# Side-chain swaps in a minibinder against a DUF3850 protein

The target was a bacterial DUF3850 domain-containing protein, possibly a single domain of it. Its site combined hydrophobic side chains on β-strands, an adjoining helix, and a rim of charged and aromatic residues.

Target sequence: MEVQKLKILPEFFKAVLNGDKLFEIRRNDRDYQQGQNVELAEWDGKDYTGRSVLEVITYVTDYHQQPGYVVFGMRPID

Starting binder: SAAEEKKANEARLKEVEKLLDEVVSLLEKAGQKKLATQLRTLFKEAQALVAAPPDDPDRDPSGYIGQLKNLLEQIKAEVEKKLANQ

Structure prediction before any mutation:
């Protein structure tokens, strides 16, 4: 199964790298599950910059008031 | 329309910012500054999405704002409970 590739803007990519961003809010059209890997690929609004980081989903929560959205927690996989 | 949606989302951000400020204050009182930083980062991302909505179906500004509000309300309830037990 392929790793899901998620776009992330440069400011927030930097926040992931320095430990200031451990959660994602995403539309759950990809059925995010605890233990799955995701690739956060830095994307400047038009093009991928070439940097990315591999993360594992540590937990998933949804609050169903916004159907199809989840918050997931994540940590780096080297 | 796209203009009406953006204006509505900007109004929602102002409401969420007030909630964020309240939750951050509570978290700092509870010694949870690191979580407060995480929530501020998520809010900055909401602002970026509203200001320049990406061509990315995962990142719809309206849905993001709604989910962020729900997260803040849950954290507020948990931290208020923690502080009440001190």
């Amino acid at each position: 199964m392929e790793v899901q590739k998620l776009k992330i803007l440069p400011e927030f990519f930097k926040a992931v790298l320095n430990g200031d961003k451990l959660f994602e809010i995403r539309r759950n059209d990809r059925d995010y599950q605890q233990g799955q890997n995701v690739e956060l690929a830095e994307w400047d609004g038009k093009d991928y910059t070439g940097r990315s980081v591999l993360e594992v989903i540590t937990y998933v929560t949804d609050y169903h008031q916004q159907p199809g959205y989840v918050v997931f927690g994540m940590r780096p996989i080297d | 329309s796209a203009a009406e949606e953006k204006k509505a989302n900007e109004a929602r951000l102002k409401e969420v910012e007030k909630l964020l400020d309240e939750v951050v204050s509570l978290l700092e009182k509870a010694g949870q500054k690191k979580l407060a930083t995480q929530l501020r980062t998520l809010f900055k991302e909401a602002q970026a999405l509203v200001a320049a909505p990406p061509d990315d179906p995962d990142r719809d500004p309206s849905g993001y704002i709604g989910q962020l509000k729900n997260l803040l309300e849950q954290i507020k309830a948990e931290v208020e409970k923690k502080l009440a037990n001190q």

The 86-residue binder met this site with helix 2, helix 3 and the loop between them. All structures and binding outcomes here were predicted computationally, not measured. Each round was compared with the parent, the best design up to that point.

## 1. T37I/D60E

The predicted binding call for T37I/D60E was a gain, and both swaps were carried forward. In helix 2, Ile37 rested against target Asp20 as threonine had. In the loop, Glu60 turned a glancing contact with target Tyr69 into a hydrogen bond from its own backbone. That bond may have helped, though neither swap was tested alone.

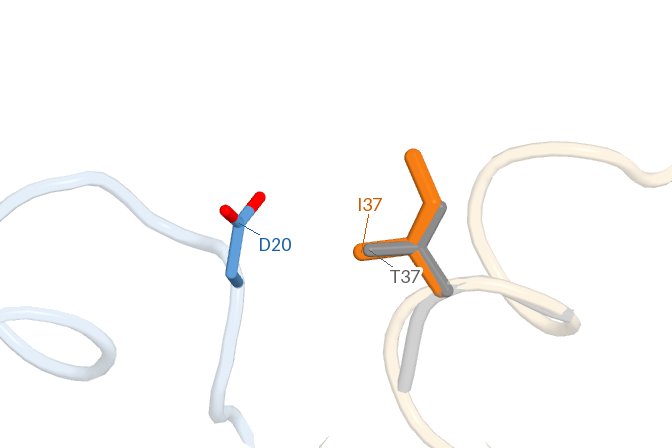
T37I beside target Asp20, with the old side chain gray, the new one orange and target residues blue. Here and below, any dashes link polar atoms that lie close in one sampled model; the discussion ignores those that don't recur across predictions.

## 2. D58E/Y64G

With D58E/Y64G, predicted binding worsened sharply, and the parent stayed. Binder Asp58 had bonded backbone to backbone with target Arg27 and paired with target Arg30, while Tyr64 in helix 3 had covered target Ile25. The variant could not be placed reliably. Glycine may have cost both packing and helix stability.

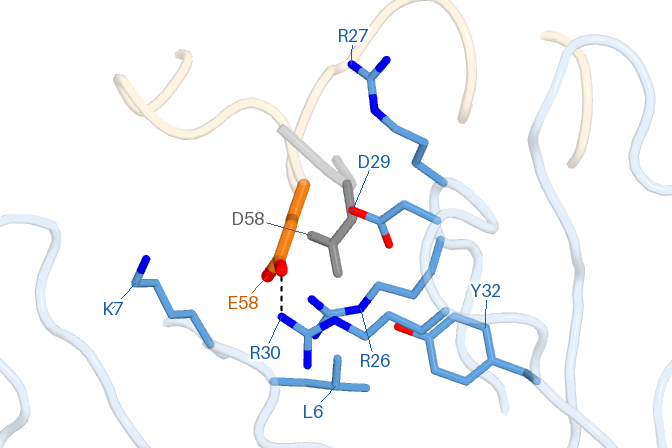
D58E near target Arg26, Arg27, Asp29 and Arg30.

## 3. Q38E/R59W

The binder with Q38E/R59W was expected to bind far less avidly than the parent. Gln38 in helix 2 had hydrogen-bonded to the target backbone from Gly19 to Leu22. Glutamate, which lacks the amide donor, lost those bonds. Trp59 added packing on target Lys7, Ile8 and Leu9, but binder Thr41 and Asp58 also lost their bonds to the target backbone.

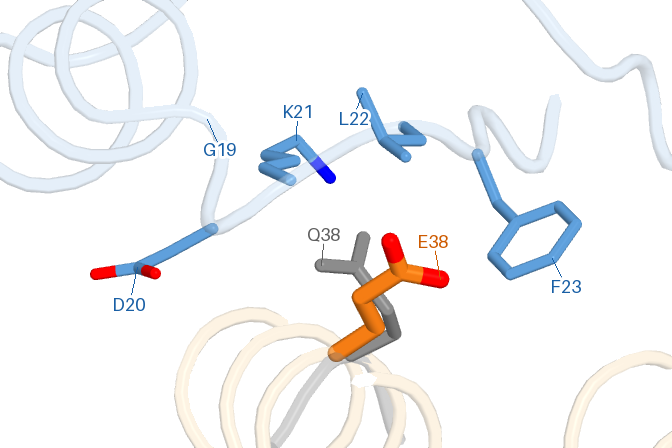
Q38E alongside target Gly19 through Phe23.

## 4. Q38N/Q67I

The computed call for Q38N/Q67I was a loss. Asn38 hydrogen-bonded only to target Leu22, suggesting that the shorter amide could not span the target loop. In helix 3, Ile67 kept target Ile25 and Tyr69 but traded target Val71 for the polar Asp62 and Gln65.

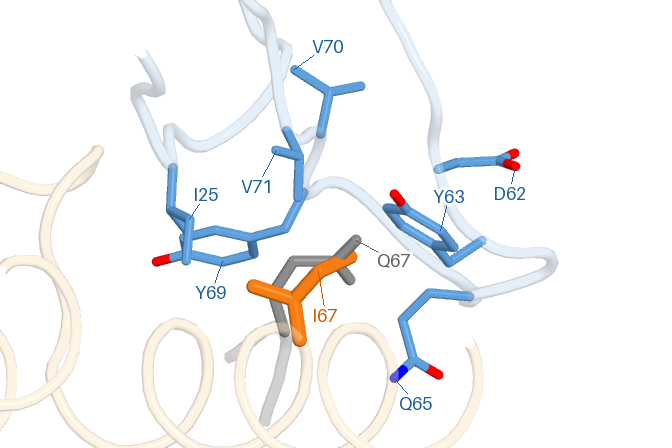
Q67I among target Ile25, Asp62, Gln65, Tyr69 and Val71.

## 5. D56Y/L71F

For D56Y/L71F, modelled binding improved, and this became the parent. Leu71 in helix 3 had touched only target Val71, whereas phenylalanine also reached target Phe23 and Thr61, plausibly filling the patch better. Tyr56 settled against target Lys7. Elsewhere, binder Gln74 gained a hydrogen bond to target Thr61, and binder Asp58 lost its salt bridge to target Arg30.

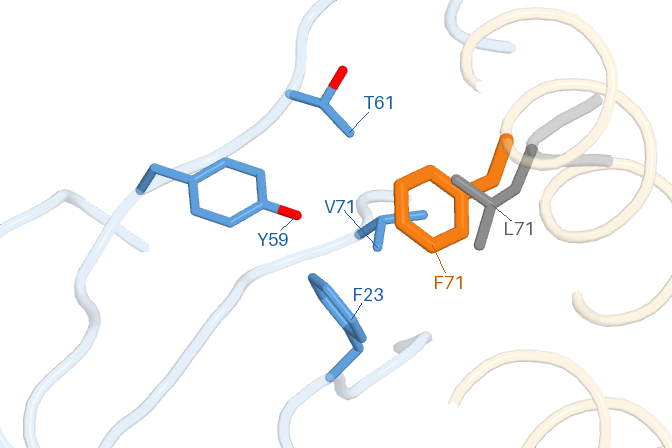
L71F with target Phe23, Tyr59, Thr61 and Val71.

## 6. E60D/F71P

The E60D/F71P binder was predicted to bind much less avidly than the parent, and it had no dependable pose. Proline removed the ring lying on target Phe23, Thr61 and Val71 and probably distorted helix 3. Reverting Glu60 may also have cost the bond to target Tyr69.

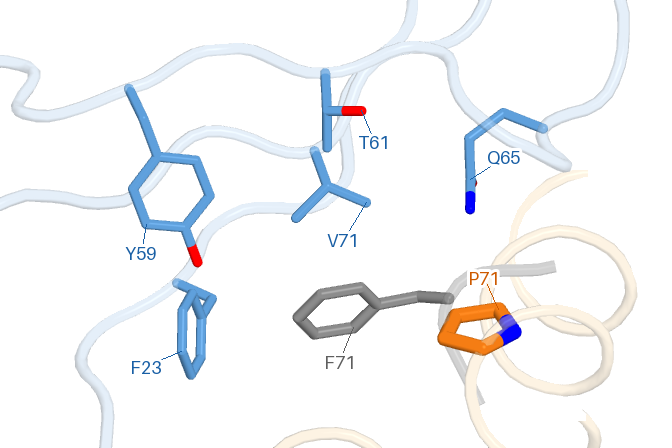
F71P facing target Phe23, Thr61 and Val71.

## 7. E45W/Q74N

The prediction for E45W/Q74N was a large loss. Glu45 in helix 2 had lain against target Phe12 and formed a salt bridge with target Lys21, and binder Gln74 had bonded to target Thr61. With the variant's placement uncertain, lost charge, added bulk and shorter reach were only candidate causes.

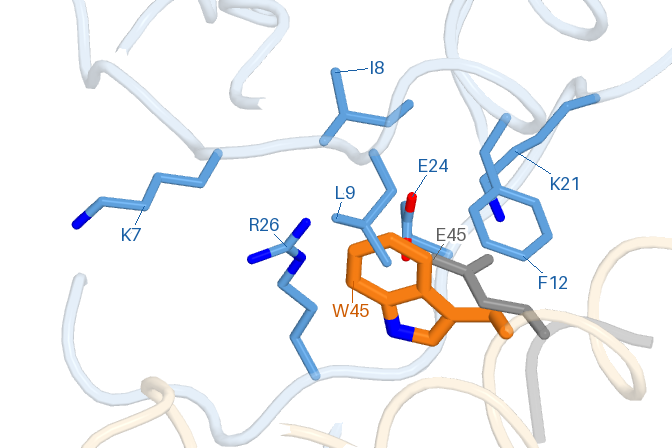
E45W near target Phe12, Lys21 and Glu24.

## 8. F71H/Q74M

Under F71H/Q74M, computed binding worsened. The smaller, more polar His71 retained only target Val71. Met74 still leaned on target Tyr63 but lost the hydrogen bond to target Thr61. Either swap could have loosened this end of helix 3.

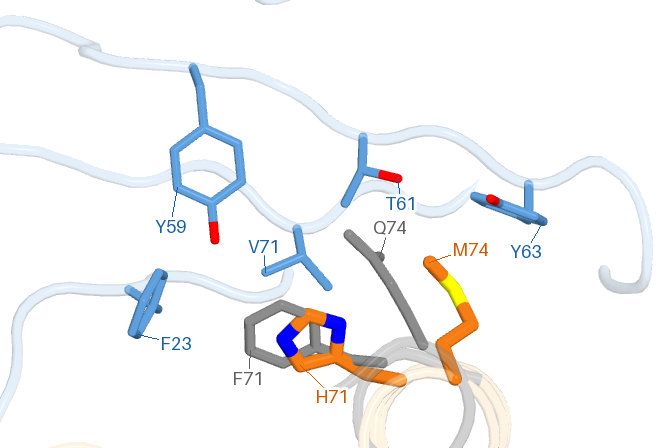
F71H/Q74M with target Phe23, Thr61, Tyr63 and Val71.

## 9. L42W/K44N

With L42W/K44N, the binder was expected to bind far more weakly than the parent. In helix 2, Leu42 had nestled against target Phe23 and Ile25, while Lys44 had touched target Phe12 and paired with target Glu11. No trustworthy pose emerged. Tryptophan may have been too large, and asparagine could not form the salt bridge.

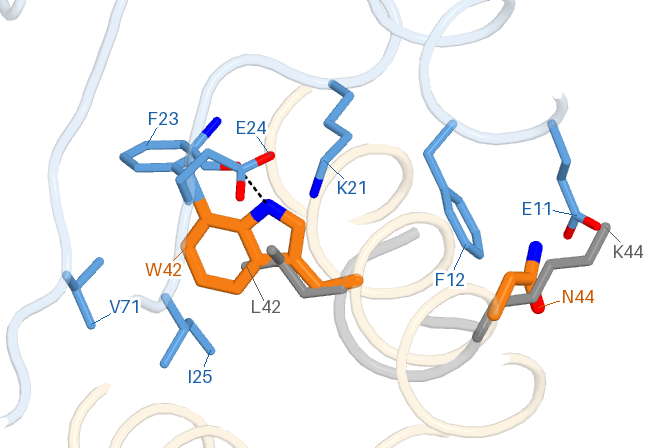
L42W/K44N near target Glu11, Phe12, Phe23 and Ile25.

## 10. E45L/Y64G

The modelled call for E45L/Y64G was a heavy loss, with no reliable placement. Leucine removed the charge facing target Lys21, and glycine removed the ring over target Ile25. Both binder positions had figured in earlier large losses, but always with a second swap, so their separate costs remained unknown.

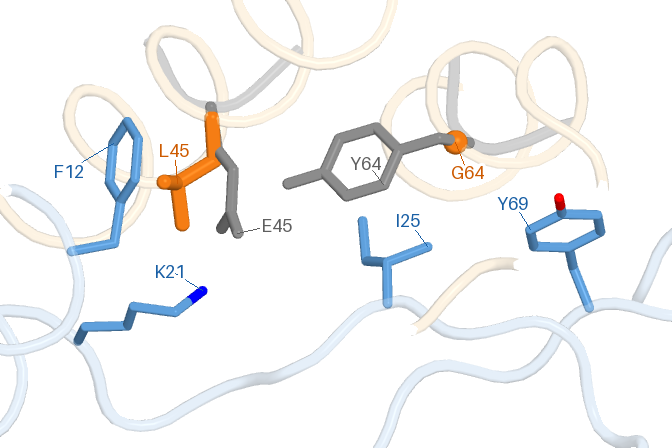
E45L/Y64G laid onto the parent's pose, with target Phe12, Lys21, Ile25 and Tyr69.

## 11. R59Q/Q67Y

With R59Q/Q67Y, predicted binding roughly held, and the parent was kept. Gln59 stayed against target Arg26 without arginine's like charge. Tyr67 gave up target Ile25 and Val71 but added hydrogen bonds with target Gln65 and Tyr69. Polar gains may have balanced the lost hydrophobic packing.

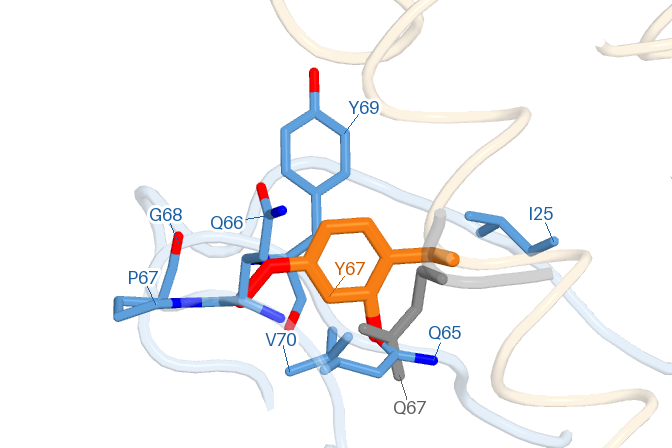
Q67Y among target Ile25, Gln65, Gln66 and Tyr69.

## 12. Q38N/F71L

The Q38N/F71L binder was predicted to bind less avidly than the parent. Asn38 bonded to the backbone of target Lys21 and Leu22 but no longer to that of Gly19 or Asp20. Leu71 touched only target Val71, and binder Gln74 lost its bond to target Thr61. Both smaller side chains seemed to lack reach.

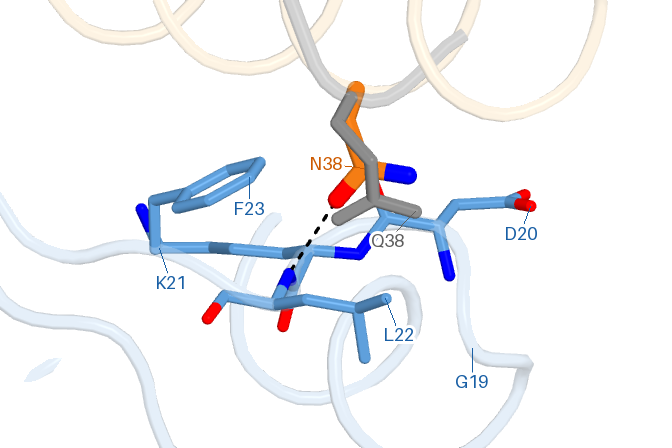
Q38N beside target Gly19 through Phe23.

## 13. L35V/L42Y

The computed verdict on L35V/L42Y was a large loss. Both helix 2 leucines had pressed on target Phe23, and the variant's contacts could not be established. As with tryptophan earlier, an aromatic at binder position 42 may have crowded the interface, although valine also suits helices less well than leucine.

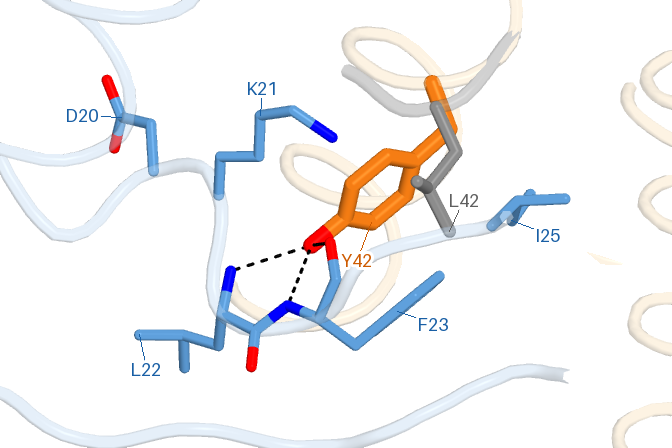
L42Y near target Lys21, Phe23 and Ile25.

## 14. G63I/Q67L

For G63I/Q67L, modelled binding worsened greatly. In helix 3, Ile63 packed against target Tyr69, which glycine had only grazed, and binder Glu60 lost its bond to that tyrosine. Leu67 lost target Val71 and the hydrogen bond to target Gln66, and binder Gln74 no longer bonded to target Thr61. The added hydrophobic bulk apparently could not replace these polar links.

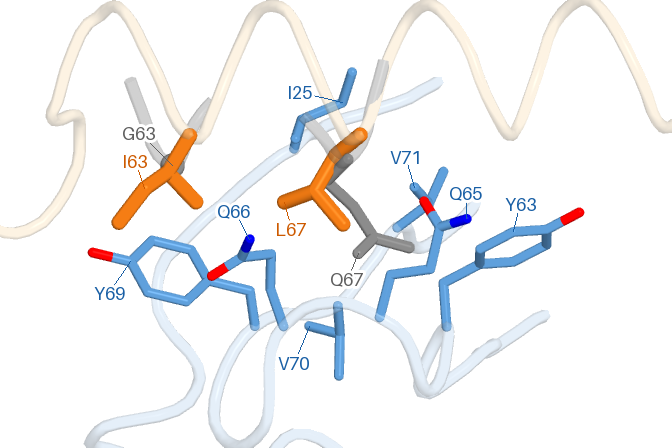
G63I/Q67L with target Ile25, Gln66, Tyr69 and Val71.

## 15. L35E/A77T

The binder with L35E/A77T was expected to bind about as avidly as the parent, which stayed. Glu35 lost leucine's contact with target Phe23, Thr77 in helix 3 merely brushed target Tyr63, and binder Gln74 lost its bond to target Thr61. Neither lost contact therefore seemed essential.

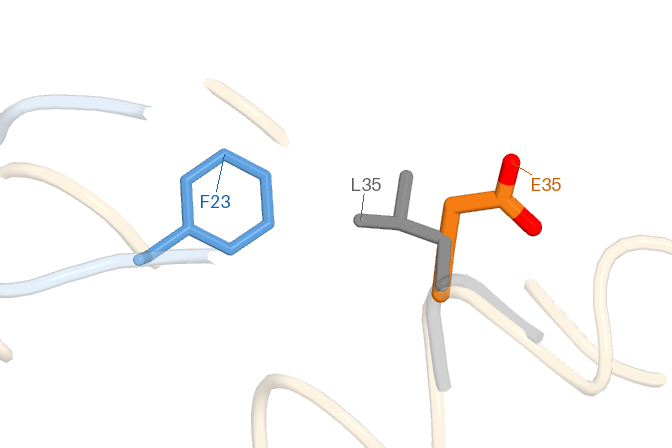
L35E beside target Phe23.

## 16. K34H/Y56D

The predicted call for K34H/Y56D was a gain, and both swaps were kept. Position 34 in helix 2 made no lasting target contact before or after, and the restored Asp56 still met target Lys7. Nearby, binder Pro54 gained target Trp43, and binder Asp58 regained its salt bridge to target Arg30 despite approaching target Asp29. A better-seated loop was a plausible cause, though His34 may have contributed.

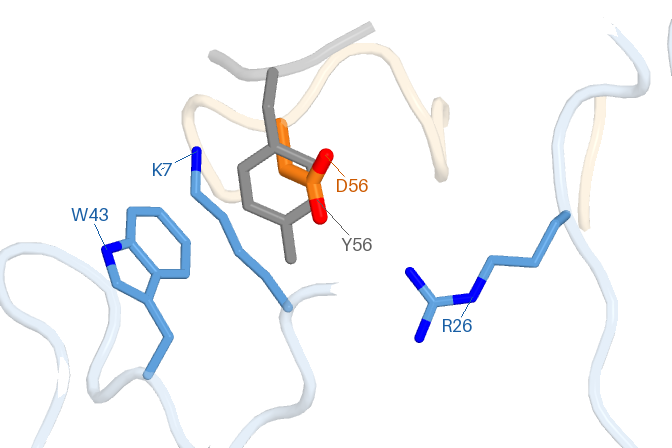
Y56D with target Lys7, Arg26 and Trp43.

## 17. D58L/E73D

With D58L/E73D, computed binding worsened. Leu58 kept the backbone bond to target Arg27 but lost the salt bridges to target Arg26 and Arg30, and binder Pro54 left target Trp43. Position 73 in helix 3 only skimmed target Tyr63 either way, making the lost loop charge the likelier cause.

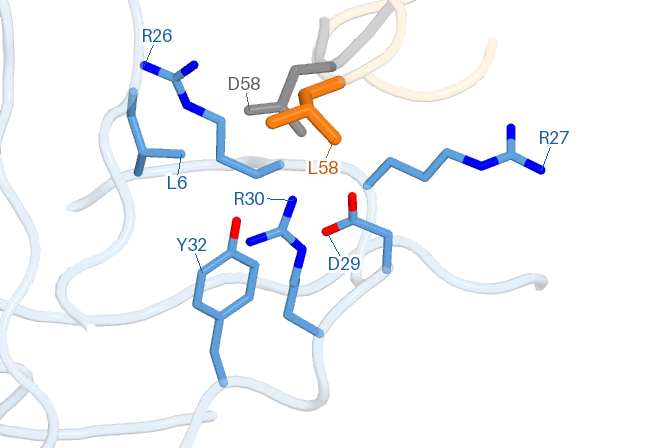
D58L among target Arg26, Arg27, Asp29 and Arg30.

## The resulting design and what the target wants

The best design came from round 16. It carried K34H/T37I/D60E/L71F, had a confidently modelled interface, and was predicted to bind far better than the start.

Final binder: SAAEEKKANEARLKEVEKLLDEVVSLLEKAGQKHLAIQLRTLFKEAQALVAAPPDDPDREPSGYIGQLKNFLEQIKAEVEKKLANQ

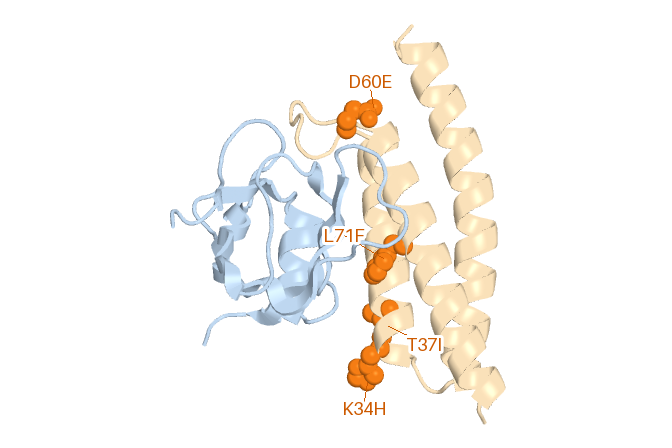
The final complex, with the target pale blue, the binder pale orange and side chains that differ from the start as orange spheres.

Because swaps came in pairs, preferences at single positions remained inferences. Over target Phe23, Ile25 and Val71, the predictions favored a hydrophobic center of binder Leu42, Tyr64 and Phe71. Around it, they favored a full-length amide at binder position 38 for the backbone of target Gly19 to Leu22, glutamate at 45 for target Lys21, and aspartate at 58 for target Arg26 and Arg30. Near target Tyr69, they favored binder Glu60, a small residue at 63 and a hydrogen-bonding side chain at 67. Binder positions 35 and 77 appeared more tolerant.

The predictions disfavored binders with large aromatics at 42, glycine at 64, proline or smaller side chains at 71, a shortened or acidic residue at 38, or hydrophobic replacements for the acids at 45 and 58.